# Mutating a nanobody against a cyclic nucleotide-binding domain

The target is a cyclic nucleotide-binding domain protein from Bacillota.

Target sequence: MKEIVEKDRLEYFFGEQQAHFRQRPPVIKLVEFEKGEILNDPLKPLDRFYILVRGSVSIYNLTEDGSIRYISKASSGTLLGDMEFSGAGNQSFYIEAAETVLCLAMPFRENLDILENDPVFLRFVLRQLAGKLSLSAVMTASAQTLEEKVLFFLGKIQTDHTISSVNQAFQALHCSRRQLQRVLKKLCDEGLIIKTGRGCYRLKE

Starting nanobody, numbered sequentially along the chain: QVQLQESGGGLVQAGGSLRLSCAASGSNISNNPAGWYRQAPGKQREFVAISILEREIYAGSVKGRFTISRDNAKNTVYLQMNSLEPEDTAVYYCNVFRAGEHYWGQGTQVTVSA

Backbone model:
């Protein structure tokens, strides 16, 4: 992680996110993560917020048997540090830069008094936590069909409404590759999703 | 793209030790999950150990006997296997997870004789 010190770049990206704040955070920085860097380590609670403003991240966890479980891809507008801020614990997921990523960074120590009393920011945190809860609920639901899980995944979990790799998707959906390919073909035939390339799909409208 | 090469397997008597190495090329893996899996004849591949950042997780059957470690300067992951038992006989595979993809080595045979 390195700080981008150019003020014009910081102000540009803060401008894109300023609707989430009633008051500007007293200390805000623009930071860069290189491809493969970890933004969130579940063993080390964050001491700051990050707001993703460019690039994409892969979200995954380790199960008790050491397996990697891919959850999703996220990009611009994603907030990190919301669980630590709310006192709900820390995030249980690894978050890794899938490419070069830019974030707005707001250390808790310098910003907490202002942000705790900012109702616009608190609604943003609430939406972020609600989104994470919805993801957790889908991943634990045993009564949903694979078709329903795929449509929910594309519509509510994936921020760009796409599957960019079948290999990642079947892991997140807890099914076999063959099962997922069968369902994807069925959903394409029904006109609910569109194949956009080898192993790539998006939600129709 | 990550390419993985395992080495250090072989034949050893029960109670002995071996050190497996997994050399990565194509990308730096210092911050990526990297680990070891094994497959005995007629069985499914099973988890042995995984390392990410400051975290290390071991299968219950190897905990206390095996140690995973890294040399980031050499872009290499190690598995130190001590107090080997005949039940540890398997092909050991290195795995790295990076940018949403699993990368596997070709495997190295470990045989533990009684």
């Amino acid at each position: 992680m390195k700080e981008i010190v150019e003020k014009d770049r910081l102000e540009y990206f803060f401008g894109e996110q300023q609707a989430h704040f009633r008051q500007r955070p007293p200390v805000i920085k623009l930071v860069e993560f290189e491809k493969g860097e970890i933004l969130n380590d579940p063993l080390k609670p964050l001491d700051r917020f990050y707001i993703l403003v460019r690039g994409s991240v892969s979200i995954y966890n380790l199960t008790e048997d050491g397996s990697i479980r891919y959850i999703s891809k996220a990009s611009s507008g994603t907030l990190l540090g919301d669980m630590e801020f709310s006192g709900a614990g820390n995030q249980s997921f690894y978050i890794e830069a899938a490419e070069t990523v830019l974030c707005l960074a707001m250390p808790f120590r310098e910003n907490l008094d202002i942000l705790e009393n900012d109702p616009v920011f608190l609604r943003f945190v609430l939406r972020q936590l609600a989104g994470k809860l919805s993801l957790s609920a889908v991943m634990t639901a045993s009564a949903q069909t694979l078709e329903e899980k795929v449509l929910f995944f594309l519509g509510k979990i994936q921020t760009d409404h796409t599957i960019s790799s079948v290999n990642q998707a079947f892991q997140a959906l807890h099914c076999s590759r063959r099962q997922l390919q069968r369902v994807l073909k069925k959903l394409c035939d029904e006109g609910l999703i569109i194949k956009t390339g080898r192993g790539c799909y998006r939600l129709k409208e | 793209q990550v390419q993985l090469q395992e080495s250090g397997g072989g034949l050893v008597q029960a109670g002995g030790s071996l050190r497996l190495s997994c050399a990565a090329s194509g990308s730096n893996i210092s911050n990526n999950p990297a680990g070891w899996y094994r497959q005995a004849p007629g069985k499914q591949r099973e988890f042995v150990a995984i390392s990410i950042l400051e975290r290390e997780i071991y299968a219950g059957s190897v905990k206390g006997r095996f140690t995973i470690s890294r040399d980031n300067a050499k872009n290499t992951v190690y598995l130190q296997m001590n107090s080997l038992e005949p039940e540890d006989t398997a092909v050991y595979y290195c795995n790295v997870f990076r940018a949403g993809e699993h990368y596997w080595g070709q495997g190295t045979q470990v045989t533990v004789s009684a």

All structures and binding effects here are model predictions, so experiments might show something different.

Round 1. Asn31Arg changes a CDR1 residue that only grazes the target's Gly36, Glu37 and Ile38. The predicted outcome is essentially unchanged affinity, so the starting design remains the template. The arginine forms a salt bridge with Glu37, but an exposed charge pair may gain little over contact with water.

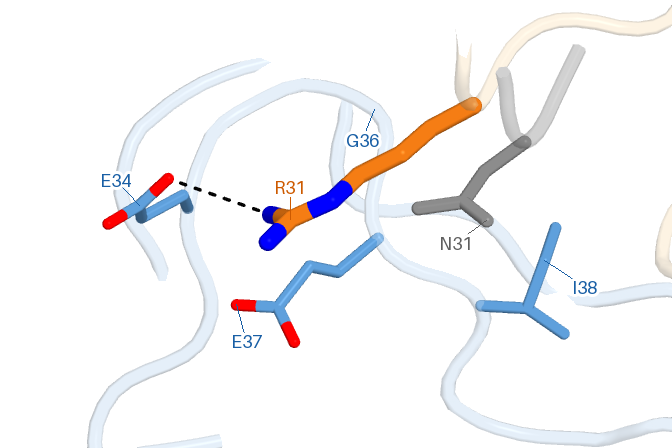
Asn31Arg near the target's Gly36, Glu37 and Ile38, with the old side chain gray, the new one orange and target residues blue. Each close-up shows one of several predicted models, with close polar atoms joined by dashes; the text goes by what most predictions agree on, which may be fewer bonds.

Round 2. Asn31Gln + Ile57Gln revisits that asparagine and replaces a CDR2 isoleucine that brushes the target's Leu62. Modelling places the pair above the template, and both mutations are kept. Gln31 rests against the target's Glu37 and Ile38, hydrogen-bonding to the latter's backbone, while Gln57 lies on Leu62 and bonds to the backbone of Thr63 and Glu64. Glutamine's long, polar side chain plausibly helps reach these groups, though neither mutation can be credited alone.

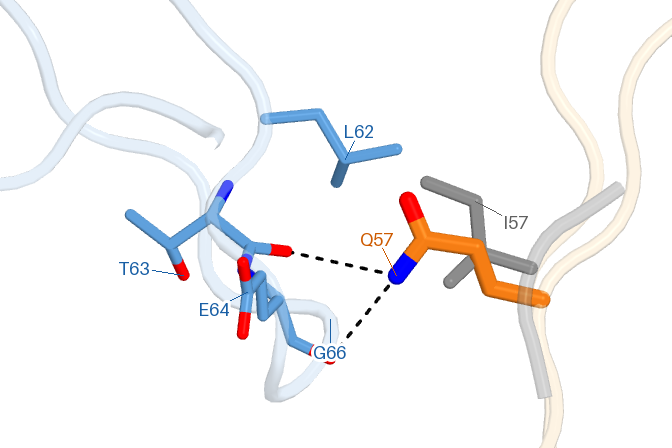
Ile57Gln beside the target's Leu62, Thr63, Glu64 and Gly66.

Round 3. Pro33Tyr replaces a CDR1 proline sitting against the target's Tyr60 and Ile68. Computationally, this binder compares very favorably with the template and takes its place. The tyrosine covers the target's Leu62 and Ile68 and hydrogen-bonds to the backbone of Gly66, a bond the binder's Tyr37 gives up. A broad ring with a polar tip seems well suited to a greasy patch edged by exposed backbone.

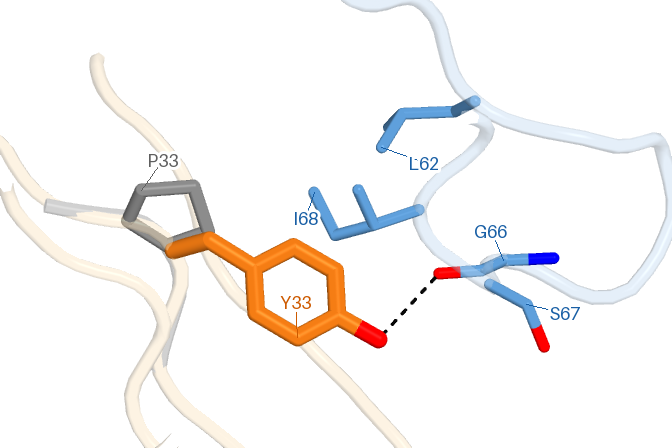
Pro33Tyr with the target's Leu62, Gly66, Ser67 and Ile68, the old binder overlaid on the new pose.

Round 4. Arg55Leu + Glu101Thr alters a CDR2 arginine leaning on the target's Leu62 and a CDR3 glutamate with no lasting target contact. The binder ends up with weaker predicted binding, and both mutations are dropped. Leu55 meets the target's Leu43 instead, while Thr101 makes no stable contact either. The shift at 55 may matter, but the two effects cannot be separated.

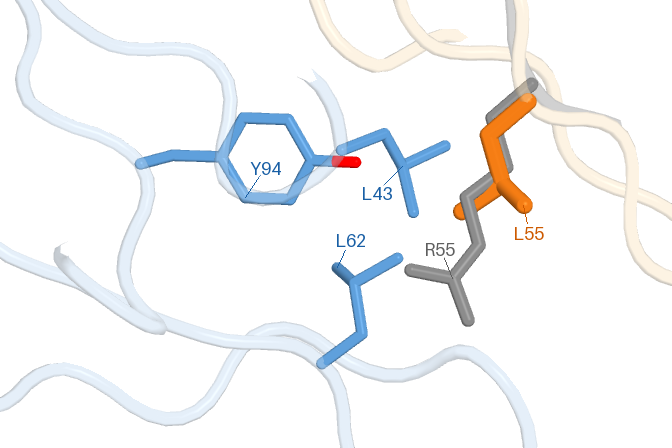
Arg55Leu among the target's Leu43, Leu62 and Tyr94.

Round 5. Arg55Gly removes the side chain that rests on the target's Leu62. The prediction is a large loss of affinity, so the template stands. Gly55 makes a backbone hydrogen bond to the target's Asp41, but the binder loses hydrogen bonds from Gln31 to Ile38 and from Asn32 to Glu96, along with Ile52's contact with Tyr60. Glycine's flexibility may unsettle CDR2 and its neighbors.

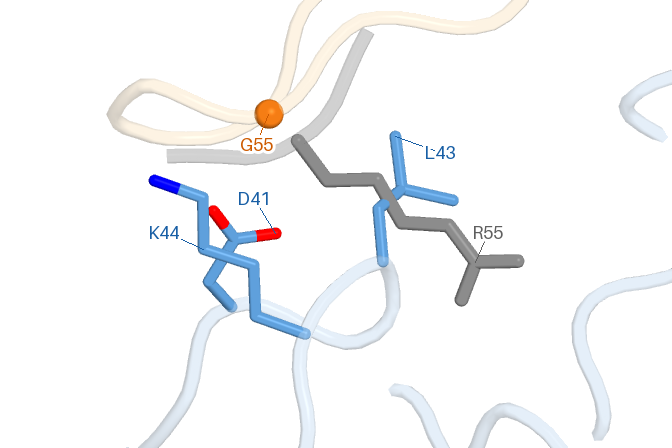
Arg55Gly near the target's Asp41, Leu43 and Lys44, the old binder overlaid on the new pose.

Round 6. Glu101Asp shortens the CDR3 glutamate that has no consistent partner on the target. The model puts it level with the template, which is retained. Aspartate finds no partner either, and keeping the same charge outside the interface probably changes little.

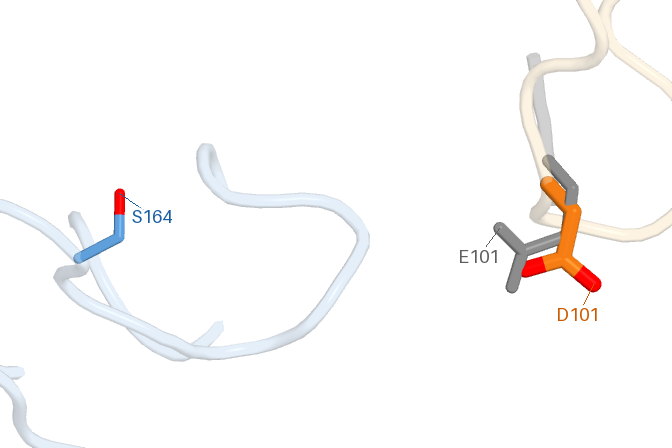
Glu101Asp shown with the target's Ser164.

Round 7. Arg98Phe replaces a CDR3 arginine that lies on the target's Gly36 and hydrogen-bonds to the backbone of Lys35. In the calculations this binder compares favorably with the template, and the mutation is carried forward. Phenylalanine gives up the hydrogen bond but presses against both residues. A flat ring probably fits well over glycine and the lysine's hydrocarbon stem, and removing a positive charge beside that lysine may also help.

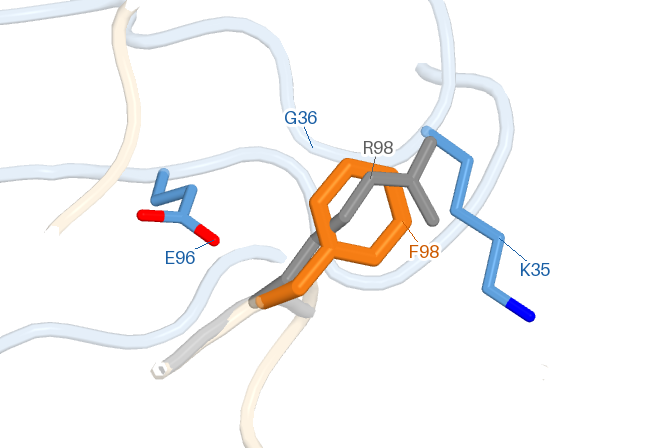
Arg98Phe with the target's Lys35, Gly36 and Glu96.

Round 8. Tyr33Trp + His102Val changes the tyrosine spanning the target's Leu62, Ile68 and Gly66, plus a CDR3 histidine that also touches Ile68. Predicted binding ends up much worse, and neither mutation stays. Trp33 keeps the tyrosine's contacts, including the hydrogen bond, whereas Val102 loses touch with the target. Less cover over Ile68 could be responsible, but so could the bulkier ring at 33.

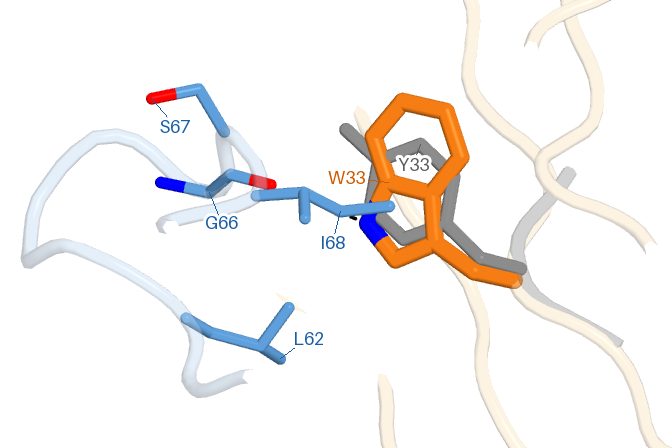
Tyr33Trp against the target's Leu62, Gly66, Ser67 and Ile68.

Round 9. Arg55Ser swaps an arginine that, in the current template, forms a salt bridge with the target's Asp41, touches Leu43 and sits near the like-charged Lys44. The predicted result is no real change in affinity, so arginine stays. Serine only skims the target's Leu43 and Tyr94. Losing the salt bridge may be offset by escaping repulsion from Lys44, and serine may preserve the loop's shape better than glycine does.

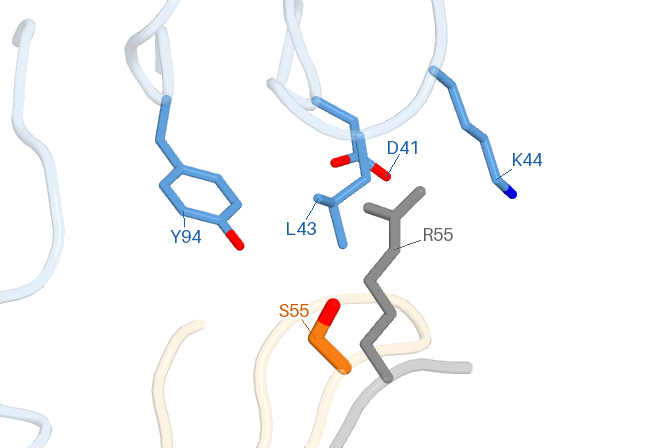
Arg55Ser among the target's Asp41, Leu43, Lys44 and Tyr94.

Round 10. Phe98Tyr adds a hydroxyl to the ring lying on the target's Lys35 and Gly36. Modelling places it alongside the template, and phenylalanine is kept. Tyrosine preserves both contacts and adds a hydrogen bond to the Lys35 backbone, which suggests that the ring matters more than the bond.

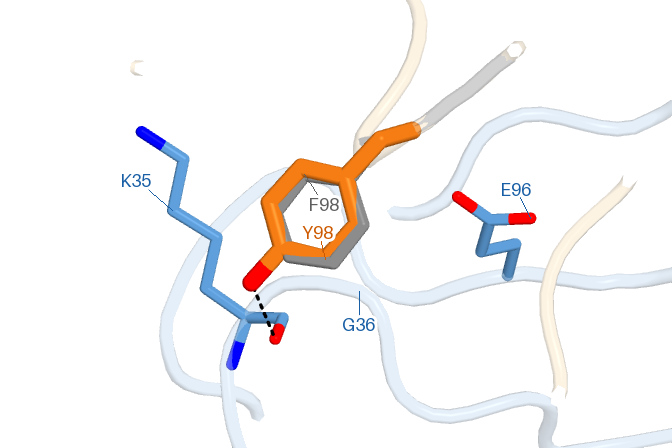
Phe98Tyr with the target's Lys35, Gly36 and Glu96, the old binder overlaid on the new pose.

Round 11. Tyr33Pro + Ile52Leu restores proline in place of the tyrosine on the target's Leu62, Ile68 and Gly66, and changes a CDR2 isoleucine nestled against Ile38, Tyr60 and Tyr94. The computed binding compares very poorly with the template's, and the pair is discarded. Pro33 touches Tyr60 and Ile68 but loses Leu62 and the Gly66 bond, while Leu52 keeps only Tyr94. Undoing round 3 could explain much of the drop, leaving leucine's share uncertain.

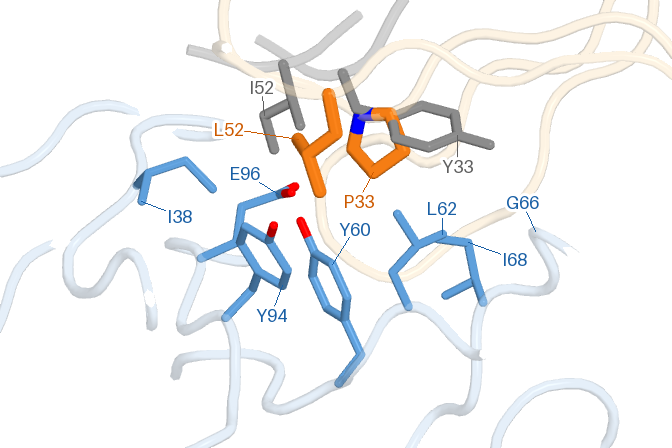
Tyr33Pro + Ile52Leu with the target's Ile38, Tyr60, Leu62, Gly66, Ile68 and Tyr94.

Round 12. Tyr33Pro + Ala99Ser pairs the same reversion with a change to a CDR3 alanine that touches the target's Lys35 and Ala98 and bonds to Glu96 through its own backbone. The binder is predicted to bind far worse, so the template holds. Ser99 keeps the Glu96 bond and adds one to the backbone of the target's Ala98. Proline again gives up Leu62 and Gly66, making it the likelier cause, although serine is not tested alone.

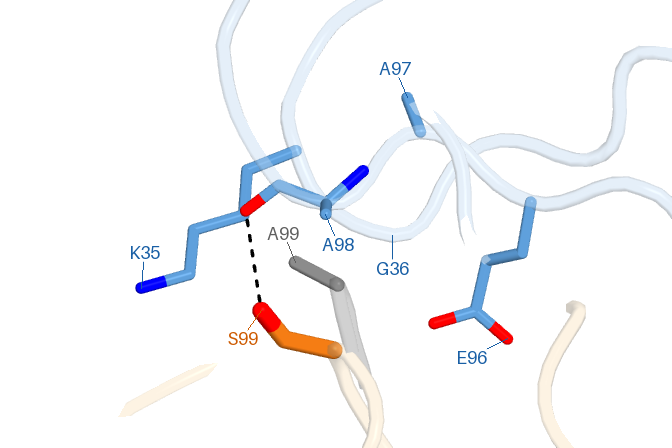
Ala99Ser near the target's Lys35, Glu96, Ala97 and Ala98.

Round 13. Leu53Tyr enlarges a CDR2 leucine in contact with the target's Ile38, Asp41 and Tyr94. The prediction is a loss of affinity, and leucine stays. Tyrosine touches only Asp41, so its long, rigid ring apparently cannot settle between the hydrophobic side chains as leucine does.

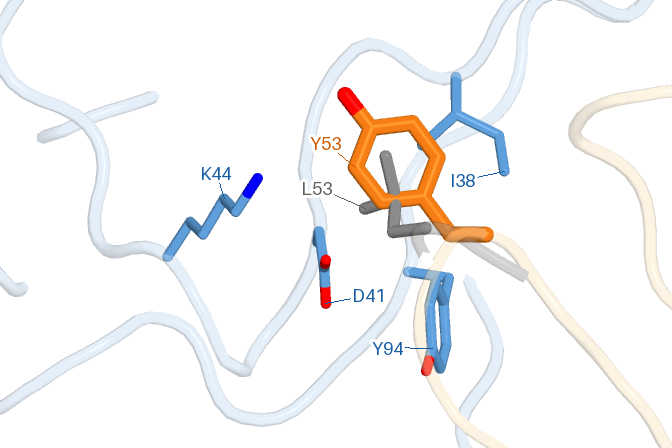
Leu53Tyr with the target's Ile38, Asp41, Lys44 and Tyr94.

Round 14. Asn32His replaces a CDR1 asparagine that hydrogen-bonds to the backbone of the target's Gly36. The model places it far below the template, and it is set aside. Histidine keeps the bond and also rests on Gly36, so the contacts do not explain the drop.

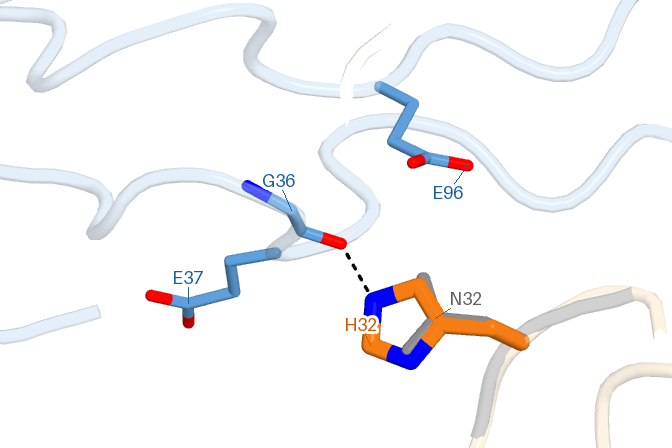
Asn32His near the target's Gly36, Glu37 and Glu96, the old binder overlaid on the new pose.

Round 15. Tyr33Ile + Phe98Ile replaces the rings lying on the target's Leu62 and Ile68 and on its Lys35 and Gly36. Computationally, this binder fares much worse than the template, and both mutations are rejected. Ile33 touches Tyr60 and Ile68 but loses Leu62 and the Gly66 bond, while Ile98 merely grazes the target's Glu96. The binder's Ile52 and Leu53 also lose contacts. Short, branched side chains probably cannot match the rings' reach, though each mutation's share is unknown.

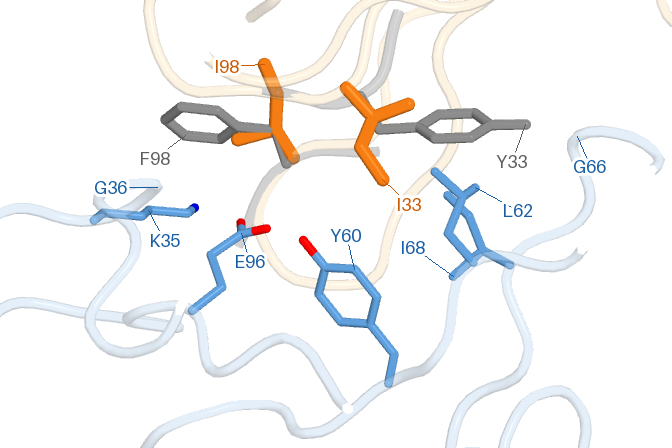
Tyr33Ile + Phe98Ile with the target's Lys35, Gly36, Tyr60, Leu62, Gly66, Ile68 and Glu96.

The best design is the template from round 7, carrying Asn31Gln + Pro33Tyr + Ile57Gln + Arg98Phe. It has a confidently modelled interface and is predicted to bind far better than the starting nanobody.

Final sequence: QVQLQESGGGLVQAGGSLRLSCAASGSNISQNYAGWYRQAPGKQREFVAISILEREQYAGSVKGRFTISRDNAKNTVYLQMNSLEPEDTAVYYCNVFFAGEHYWGQGTQVTVSA

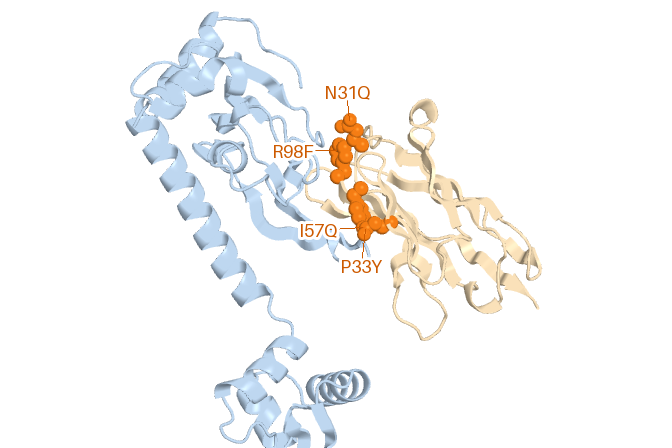
The whole final complex, with the target pale blue, the binder pale orange and side chains that differ from the start as orange spheres.

For this target, the predictions favor well-placed aromatic rings. Binder position 33 does best with tyrosine, covering the target's Leu62 and Ile68 while bonding to the Gly66 backbone. Position 98 suits phenylalanine or tyrosine over the target's Lys35 and Gly36. The binder's Phe97 and His102 add cover on Ile68, and its framework Tyr37 and Phe47 meet the target's stretch from Asp65 to Ser67.

Around the target's Ile38 and Tyr94, the models favor keeping the binder's aliphatic Ile52 and Leu53. The binder's Asn32 and Ala99 supply hydrogen bonds to the target's Gly36 and Glu96. Glutamines at 31 and 57 help as a pair, though neither is a main contact in the final model. Position 55 accepts arginine or serine, and 101 either acidic residue.

The predictions argue against proline at 33, histidine at 32, tyrosine at 53 and glycine at 55, and they give little reward for simply adding a salt bridge at 31 or a hydrogen bond at 98.